The surface that this nanobody covered on archaeal ribonuclease P protein component 4 ran from a helix near the N-terminus, across neighbouring loops and strands, to the C-terminal tail. Every structure and every effect on binding described here was computed rather than measured.

Target sequence: MRSDSVKKIALERIKTLFEQAETTNDLKLSNRYVFLARKLAMKANISMPRVYKRRYCKHCYNYFIPNKTCQVRTTKKKIVSYLCLKCNKRTRIPYHTRTKK

Starting nanobody: QVQLVESGGGLVQAGDSLRLSCAASGRSFGLYIDGWFRQALGKEREFVAVIISGVGDTYYTDSVKGRFTISRDNAKNTVYLQMNSLKPEDTAVYYCARGYLLDGDYITRPETYNYWGQGTQVTVSS

Structure prediction before any mutation:
């Protein structure tokens, strides 16, 4: 069983890695930061926070840059579809537009 | 880290138009949504409009449909809210916000948005 302090440290380091992935202009560095973040999550036995899961391909882990490494579309059913241009697989994210739960 | 700065607020007469701008300082990469919320004195913050980055789909609260238009200039990393036919009921502090859209999220809820501006006052006199 992992202690709570180990998981907290891992989450803070993952946050920092994604902040760095967002600020660099080098895709190779962004991909390396994703790789390091995934290793930290596995070692700490935690799930990658959902907000970070959407920043890379869930199939090949390539970092998403719209119109360079992925294409984004909306379907008729209020789904955002991400096509990874490296592995040609799709990730679909449904969302709600109503104000009520 | 993303910083959002609203501008373009002011005092106008009913029936006038006003355009709000929301400039994002710093770099924004990835897949996100940009929204406008407003808060009138003594009221809770309410959803006004949203644009989904990359695809450009937009949604509006009912009270502003046909009068307000949200748009985005990707080169300037800036989101606009064009407000036409303004009414005294539109008087509020307007906030822009940016969020990363997750599975099952409500684009109309403040909790979906991760970054917020400090707000710009819009006052519409009769």
């Amino acid at each position: 069983m992992r202690s709570d302090s180990v998981k907290k440290i891992a989450l803070e380091r993952i946050k920092t890695l994604f902040e760095q992935a967002e600020t660099t202009n080098d895709l190779k560095l962004s991909n390396r930061y994703v790789f390091l973040a995934r290793k930290l999550a596995m070692k700490a036995n935690i799930s990658m926070p959902r907000v970070y899961k959407r920043r890379y391909c869930k199939h090949c882990y390539n970092y998403f840059i719209p119109n360079k490494t992925c294409q984004v579309r909306t379907t008729k059913k209020k789904i955002v579809s991400y096509l990874c241009l490296k592995c040609n697989k799709r990730t679909r994210i449904p969302y709600h537009t109503r104000t009520k739960k | 880290q993303v910083q959002l700065v609203e501008s373009g607020g002011g005092l106008v007469q009913a029936g006038d138009s006003l355009r709000l701008s929301c400039a994002a300082s710093g770099r924004s990469f990835g897949l996100y949504i940009d929204g406008w919320f407003r808060q009138a004195l003594g009221k809770e913050r309410e959803f006004v409009a949203v644009i989904i980055s990359g695809v450009g789909d937009t949604y509006y609260t009912d009270s502003v449909k046909g009068r307000f238009t949200i748009s985005r200039d990707n080169a300037k990393n800036t989101v606009y809210l064009q407000m036409n036919s303004l009414k005294p009921e539109d008087t509020a502090v307007y906030y822009c916000a940016r969020g990363y859209l997750l599975d099952g999220d409500y684009i109309t809820r403040p909790e979906t948005y991760n970054y917020w501006g400090q707000g710009t006052q819009v006052t519409v006199s009769s």

Residues were numbered sequentially along each chain, not by an antibody scheme. Each candidate carried edits in the binding loops (CDR1 to CDR3) and was compared with the parent sequence, meaning the best design up to that point.

The first candidate was L31M/Y59V/D105Y. Leu31 in CDR1 had rested on target Pro66, Val72 and Tyr82, Tyr59 in CDR2 had hydrogen-bonded to target Tyr95, and Asp105 in CDR3 had paired backbones with target His96. The calculation disfavored the combination. It yielded no reliable pose, so the responsible edit could not be identified.

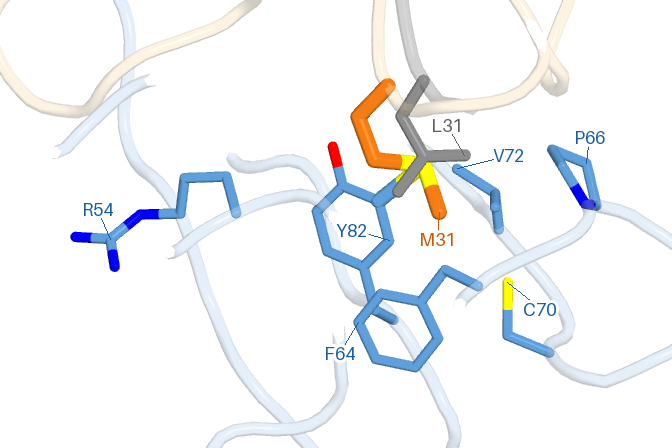
L31M is shown with the old side chain in gray, the new one in orange, and target residues including Pro66, Val72 and Tyr82 in blue. In every panel, a dashed line is a polar contact in that particular model; the text counts only contacts that most of the models share.

F29H replaced a CDR1 phenylalanine that lay against target Glu22. Predicted binding was essentially unchanged. The histidine settled on target Tyr63 and Ile65 instead, perhaps an even trade, and the edit was not kept.

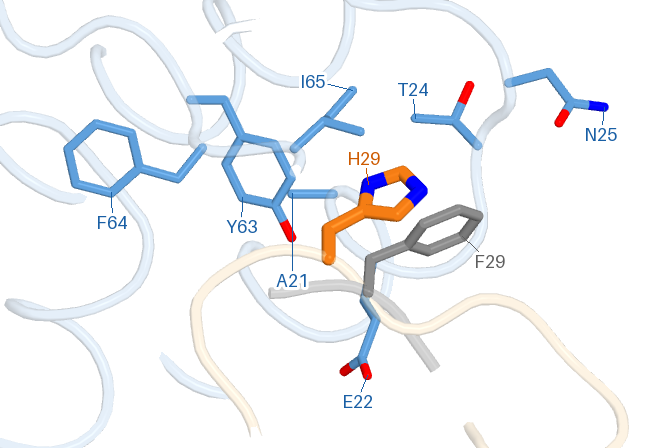
F29H is shown near target Glu22, Tyr63 and Ile65.

I107D changed a CDR3 isoleucine that touched target Tyr95 and Thr97 while its backbone bonded to that of target His96. By the model, this candidate was less likely to bind. Its placement was uncertain, but a short, charged side chain probably covered the target's aromatic ring poorly.

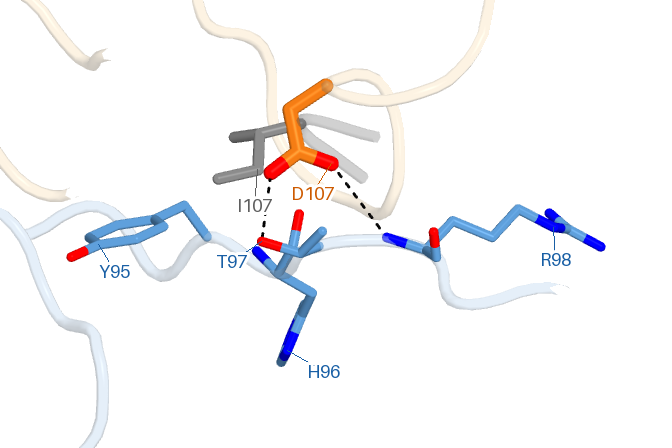
I107D is shown beside target Tyr95, His96 and Thr97.

G30D/Y100F/G104Y altered Gly30 in CDR1, which grazed target Phe64 and Pro66, and two CDR3 residues. Tyr100 had hydrogen-bonded to target Glu22 and leaned on target Val51 and Arg55, while Gly104 had paired backbones with target Pro94. The set was disfavored by the calculation. No dependable pose emerged, leaving the lost tyrosine hydroxyl as only one possible cause.

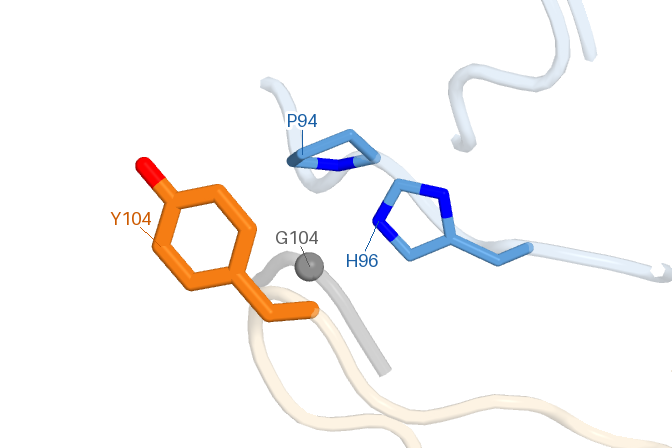
G104Y is shown with target Pro94 and His96.

G30K put a lysine in place of the same CDR1 glycine, at the edge of target Phe64 and Pro66. The model judged binding less likely and could not place the nanobody with confidence. The loop may have needed glycine's small size or flexibility.

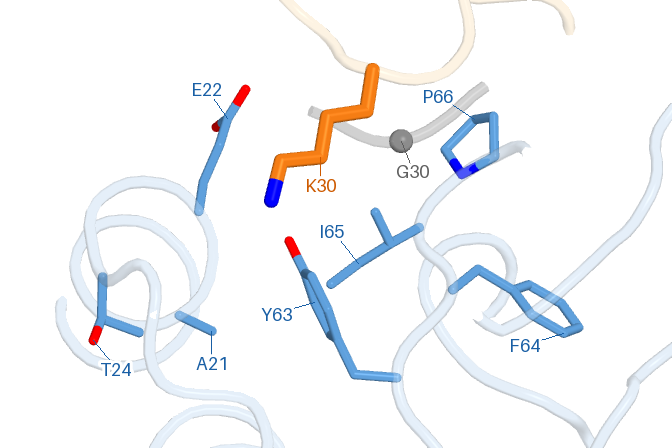
G30K is shown near target Phe64 and Pro66.

D57K reversed the charge of a CDR2 aspartate that hydrogen-bonded to target Thr74. The calculation favored it, and it became the parent sequence. The lysine only brushed that threonine, but binder Asp103 gained a salt bridge to target Arg54, and binder Ile52 and Thr108 reached target Val80 and Arg98, respectively. Although some packing was lost elsewhere, the benefit may have come from this resettling.

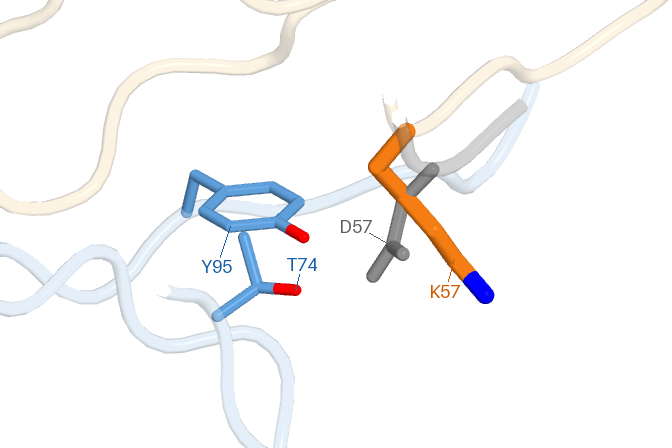
D57K is shown with target Thr74 and Tyr95.

L31K/Y100A/G104I edited Leu31, then lying on target Phe64, Pro66 and Tyr82; Tyr100, bonded to target Glu22; and Gly104, paired with target Pro94. The candidate was far less likely to bind, by the model, and had no trustworthy pose. Placing a charge on a hydrophobic patch, removing a ring and crowding a backbone could each have contributed.

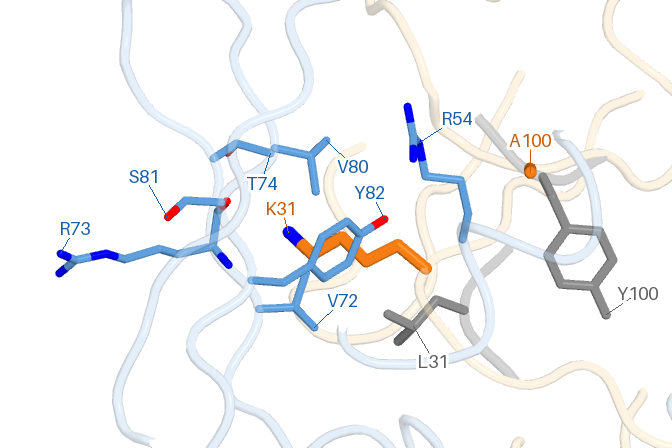
L31K and Y100A are laid onto the parent sequence's pose, near target Arg54, Val72 and Tyr82.

L102D exchanged a CDR3 leucine that lay along target Arg50 and Arg54. This edit was favored by the calculation and was carried forward with D57K. The aspartate formed salt bridges to target Lys53 and Arg54, while binder Asp103 lost its own bridge and binder Tyr100 gained a backbone hydrogen bond to target Arg50. A carboxylate probably suited this basic patch better than a hydrocarbon did.

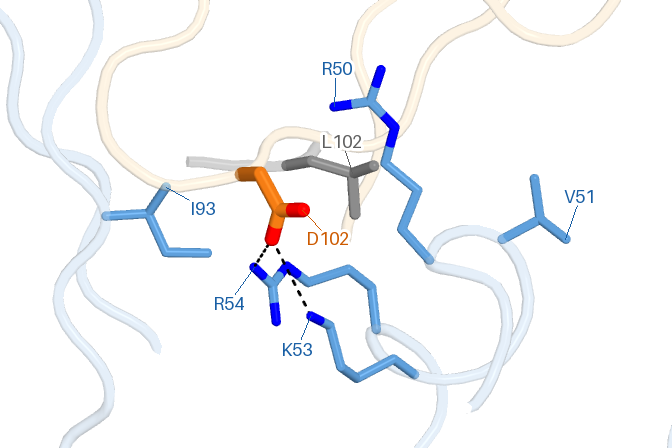
L102D is shown among target Arg50, Lys53 and Arg54.

Y100I replaced the binder tyrosine, which now rested on target Arg50, Val51 and Arg54. Binding became less likely in the model. Isoleucine still touched target Val51 and Arg54, but the packing and backbone bond to target Arg50 were gone, which may explain the decline in this setting.

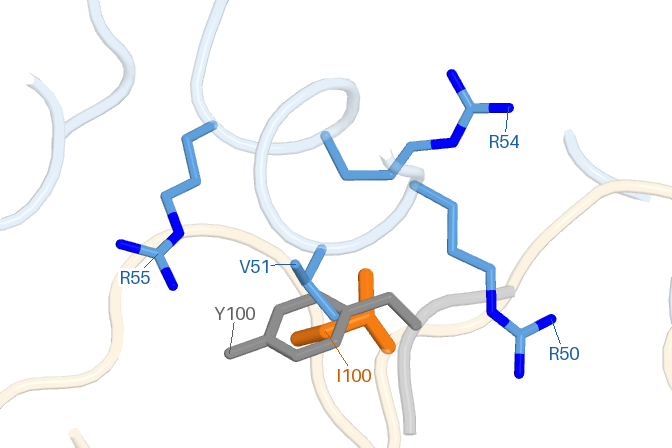
Y100I is shown with target Arg50, Val51 and Arg54.

I52V/I107M/Y115M changed Ile52 in CDR2, which touched target Val80 and Tyr95; Ile107, on target Tyr95 and Thr97; and Tyr115 in CDR3, on target Val51. The calculation disfavored the result. Val52 merely grazed target Thr74, Met107 kept its backbone bond but left target Thr97, and Met115 found no lasting partner. Thinner packing overall was a plausible cause.

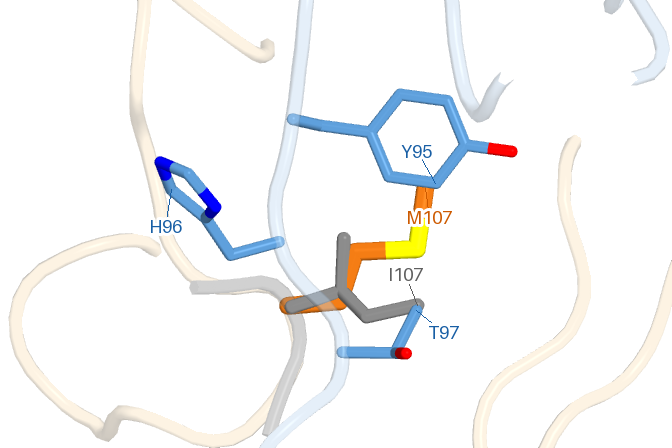
I107M is shown beside target Tyr95, His96 and Thr97.

F29L/L31D/T108D involved Phe29, on target Glu22 and Tyr63; Leu31, on target Tyr82; and Thr108 in CDR3, along target Thr97 to Thr99. The model rated this candidate much less likely to bind. Yet Leu29 met target Arg55, Asp31 hydrogen-bonded to target Tyr82, and Asp108 bonded to target Thr99. These contacts did not explain the drop, though stripping water from the new carboxylates may have been costly.

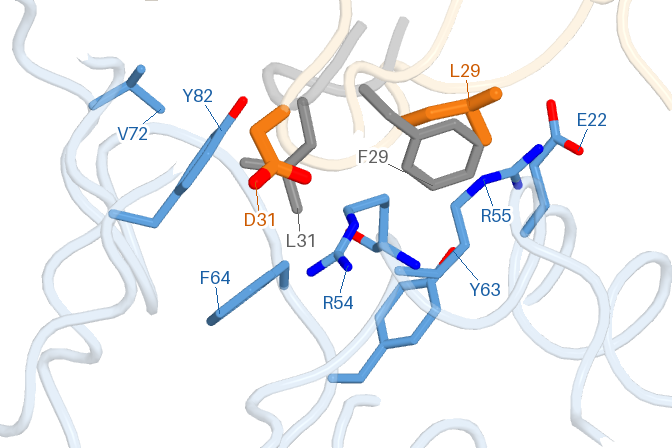
L31D and F29L are shown with target Glu22, Arg55 and Tyr82.

N114Y enlarged a CDR3 residue that touched target Val51. The calculation was indifferent, and the parent sequence stayed. The tyrosine touched the same valine, so its ring apparently added little.

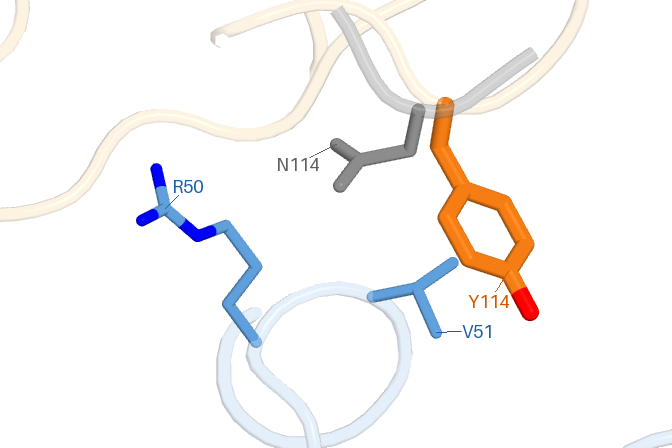
N114Y is shown near target Arg50 and Val51.

G104N added a side chain where the binder's backbone paired with target Pro94. The candidate was about as likely to bind as before, by the model, and was not adopted. Asparagine preserved the backbone bond, suggesting that glycine was not essential there.

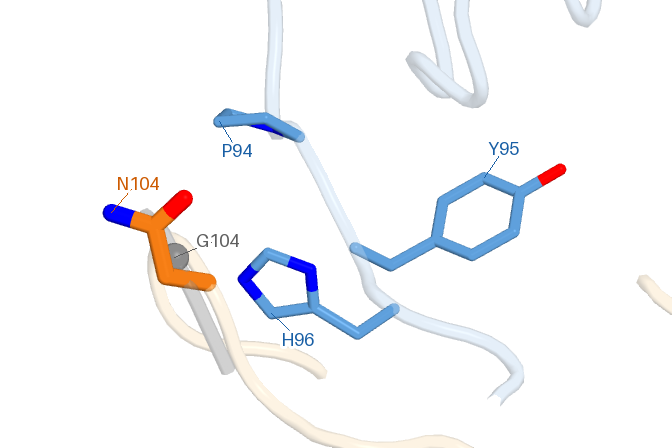
G104N is shown with target Pro94, Tyr95 and His96.

F29Y/L101K/D102N altered Phe29, on target Glu22 and Tyr63; Leu101 in CDR3, on target Tyr95; and Asp102, bridged to target Lys53 and Arg54. It was strongly disfavored by the calculation, and no clear pose resulted. Adding a positive charge and removing a negative one beside a basic patch was a likely liability, although no edit was isolated.

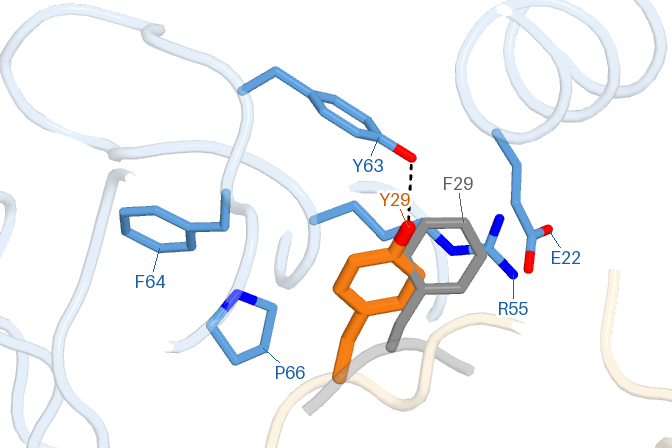
F29Y is shown near target Glu22, Arg55 and Tyr63.

G54L/Y100I/D103S changed Gly54 in CDR2, which skimmed target Val72; Tyr100, on target Arg50, Val51 and Arg54; and Asp103 in CDR3, against target Pro94. The model found binding more likely, and all three edits entered the parent sequence. Leu54 nestled against target Val72 and Tyr82, Ile100 touched target Val51 and kept the backbone bond to target Arg50, and Ser103 made only glancing contact. Since Y100I alone had been disfavored, its companions probably compensated, perhaps through the new leucine packing.

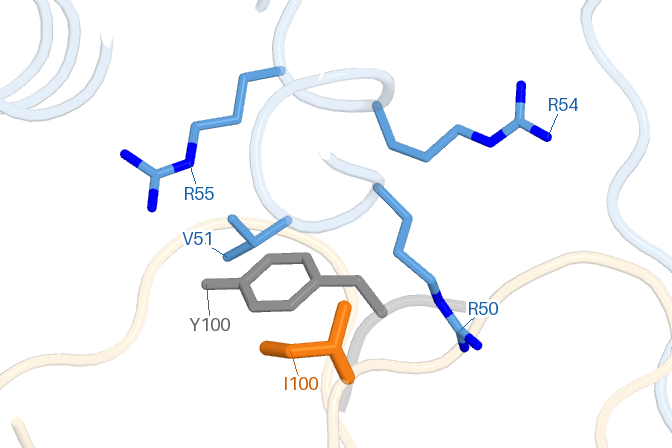
Y100I is shown in this candidate with target Arg50, Val51, Arg54 and Arg55.

I52W put tryptophan in place of the CDR2 isoleucine resting on target Tyr95. Predicted binding fell sharply. The tryptophan still touched that tyrosine, but the nanobody shifted: binder Phe29 left target Glu22 and Arg55 for target Phe64, Pro66 and Cys70, and binder Leu31 lost target Tyr82. The ring system was probably too bulky for the earlier fit.

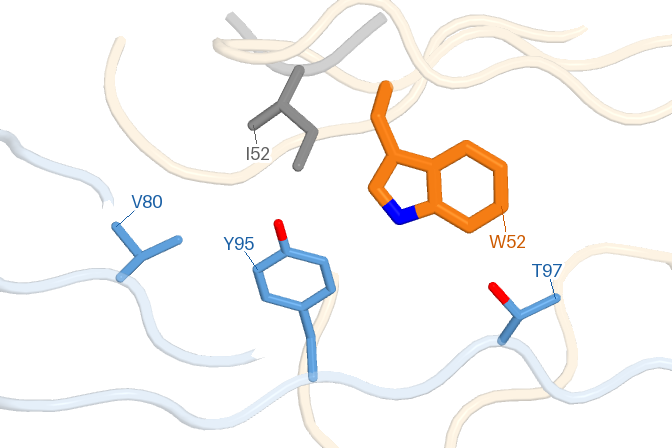
I52W is shown with target Val80, Tyr95 and Thr97.

F29N/I52Y/G104L replaced Phe29, on target Glu22 and Arg55; Ile52, on target Tyr95; and Gly104, paired with target Pro94. The calculation heavily disfavored it and gave no convincing pose. Crowding at binder position 52 would fit the tryptophan result, but the other edits could also have mattered.

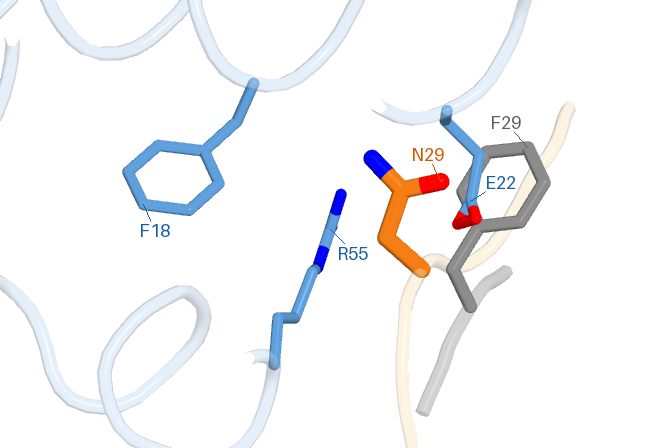
F29N is laid onto the parent sequence's pose, near target Phe18, Glu22 and Arg55.

The best design overall was therefore G54L/D57K/Y100I/L102D/D103S. By the model it was far more likely to bind than the starting nanobody, and its interface was predicted with moderate confidence.

Final nanobody: QVQLVESGGGLVQAGDSLRLSCAASGRSFGLYIDGWFRQALGKEREFVAVIISLVGKTYYTDSVKGRFTISRDNAKNTVYLQMNSLKPEDTAVYYCARGILDSGDYITRPETYNYWGQGTQVTVSS

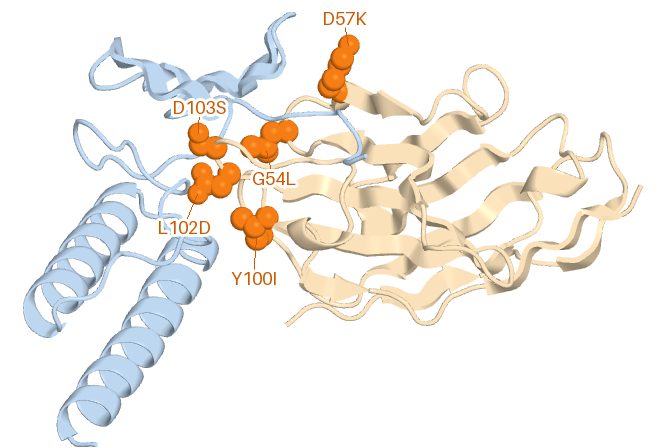
The whole final complex is shown with the target in pale blue, the binder in pale orange and the side chains that differ from the start as orange spheres.

The predictions favored a binder whose CDR3 backbone, at positions 104, 105 and 107, paired with target Pro94 and His96, while binder Ile52, Tyr59, Leu101 and Ile107 gathered around target Tyr95. Aliphatic side chains at binder positions 31, 54 and 55 covered the strands around target Val72 and Tyr82. The clearest chemical preference was for an acid at binder position 102, facing the basic loop around target Arg50 and Arg54. Lysine was also preferred to aspartate at binder position 57, despite little direct contact.

Binder positions 29, 104 and 114 each tolerated a single edit without predicted gain, and isoleucine at 100 was favored only alongside other edits. The calculations argued against a bulky aromatic at binder position 52, lysine at 30 and aspartate at 107. Less certainly, because those edits came in combinations, they also argued against replacing the binder's leucines at 31 and 101 with charged residues.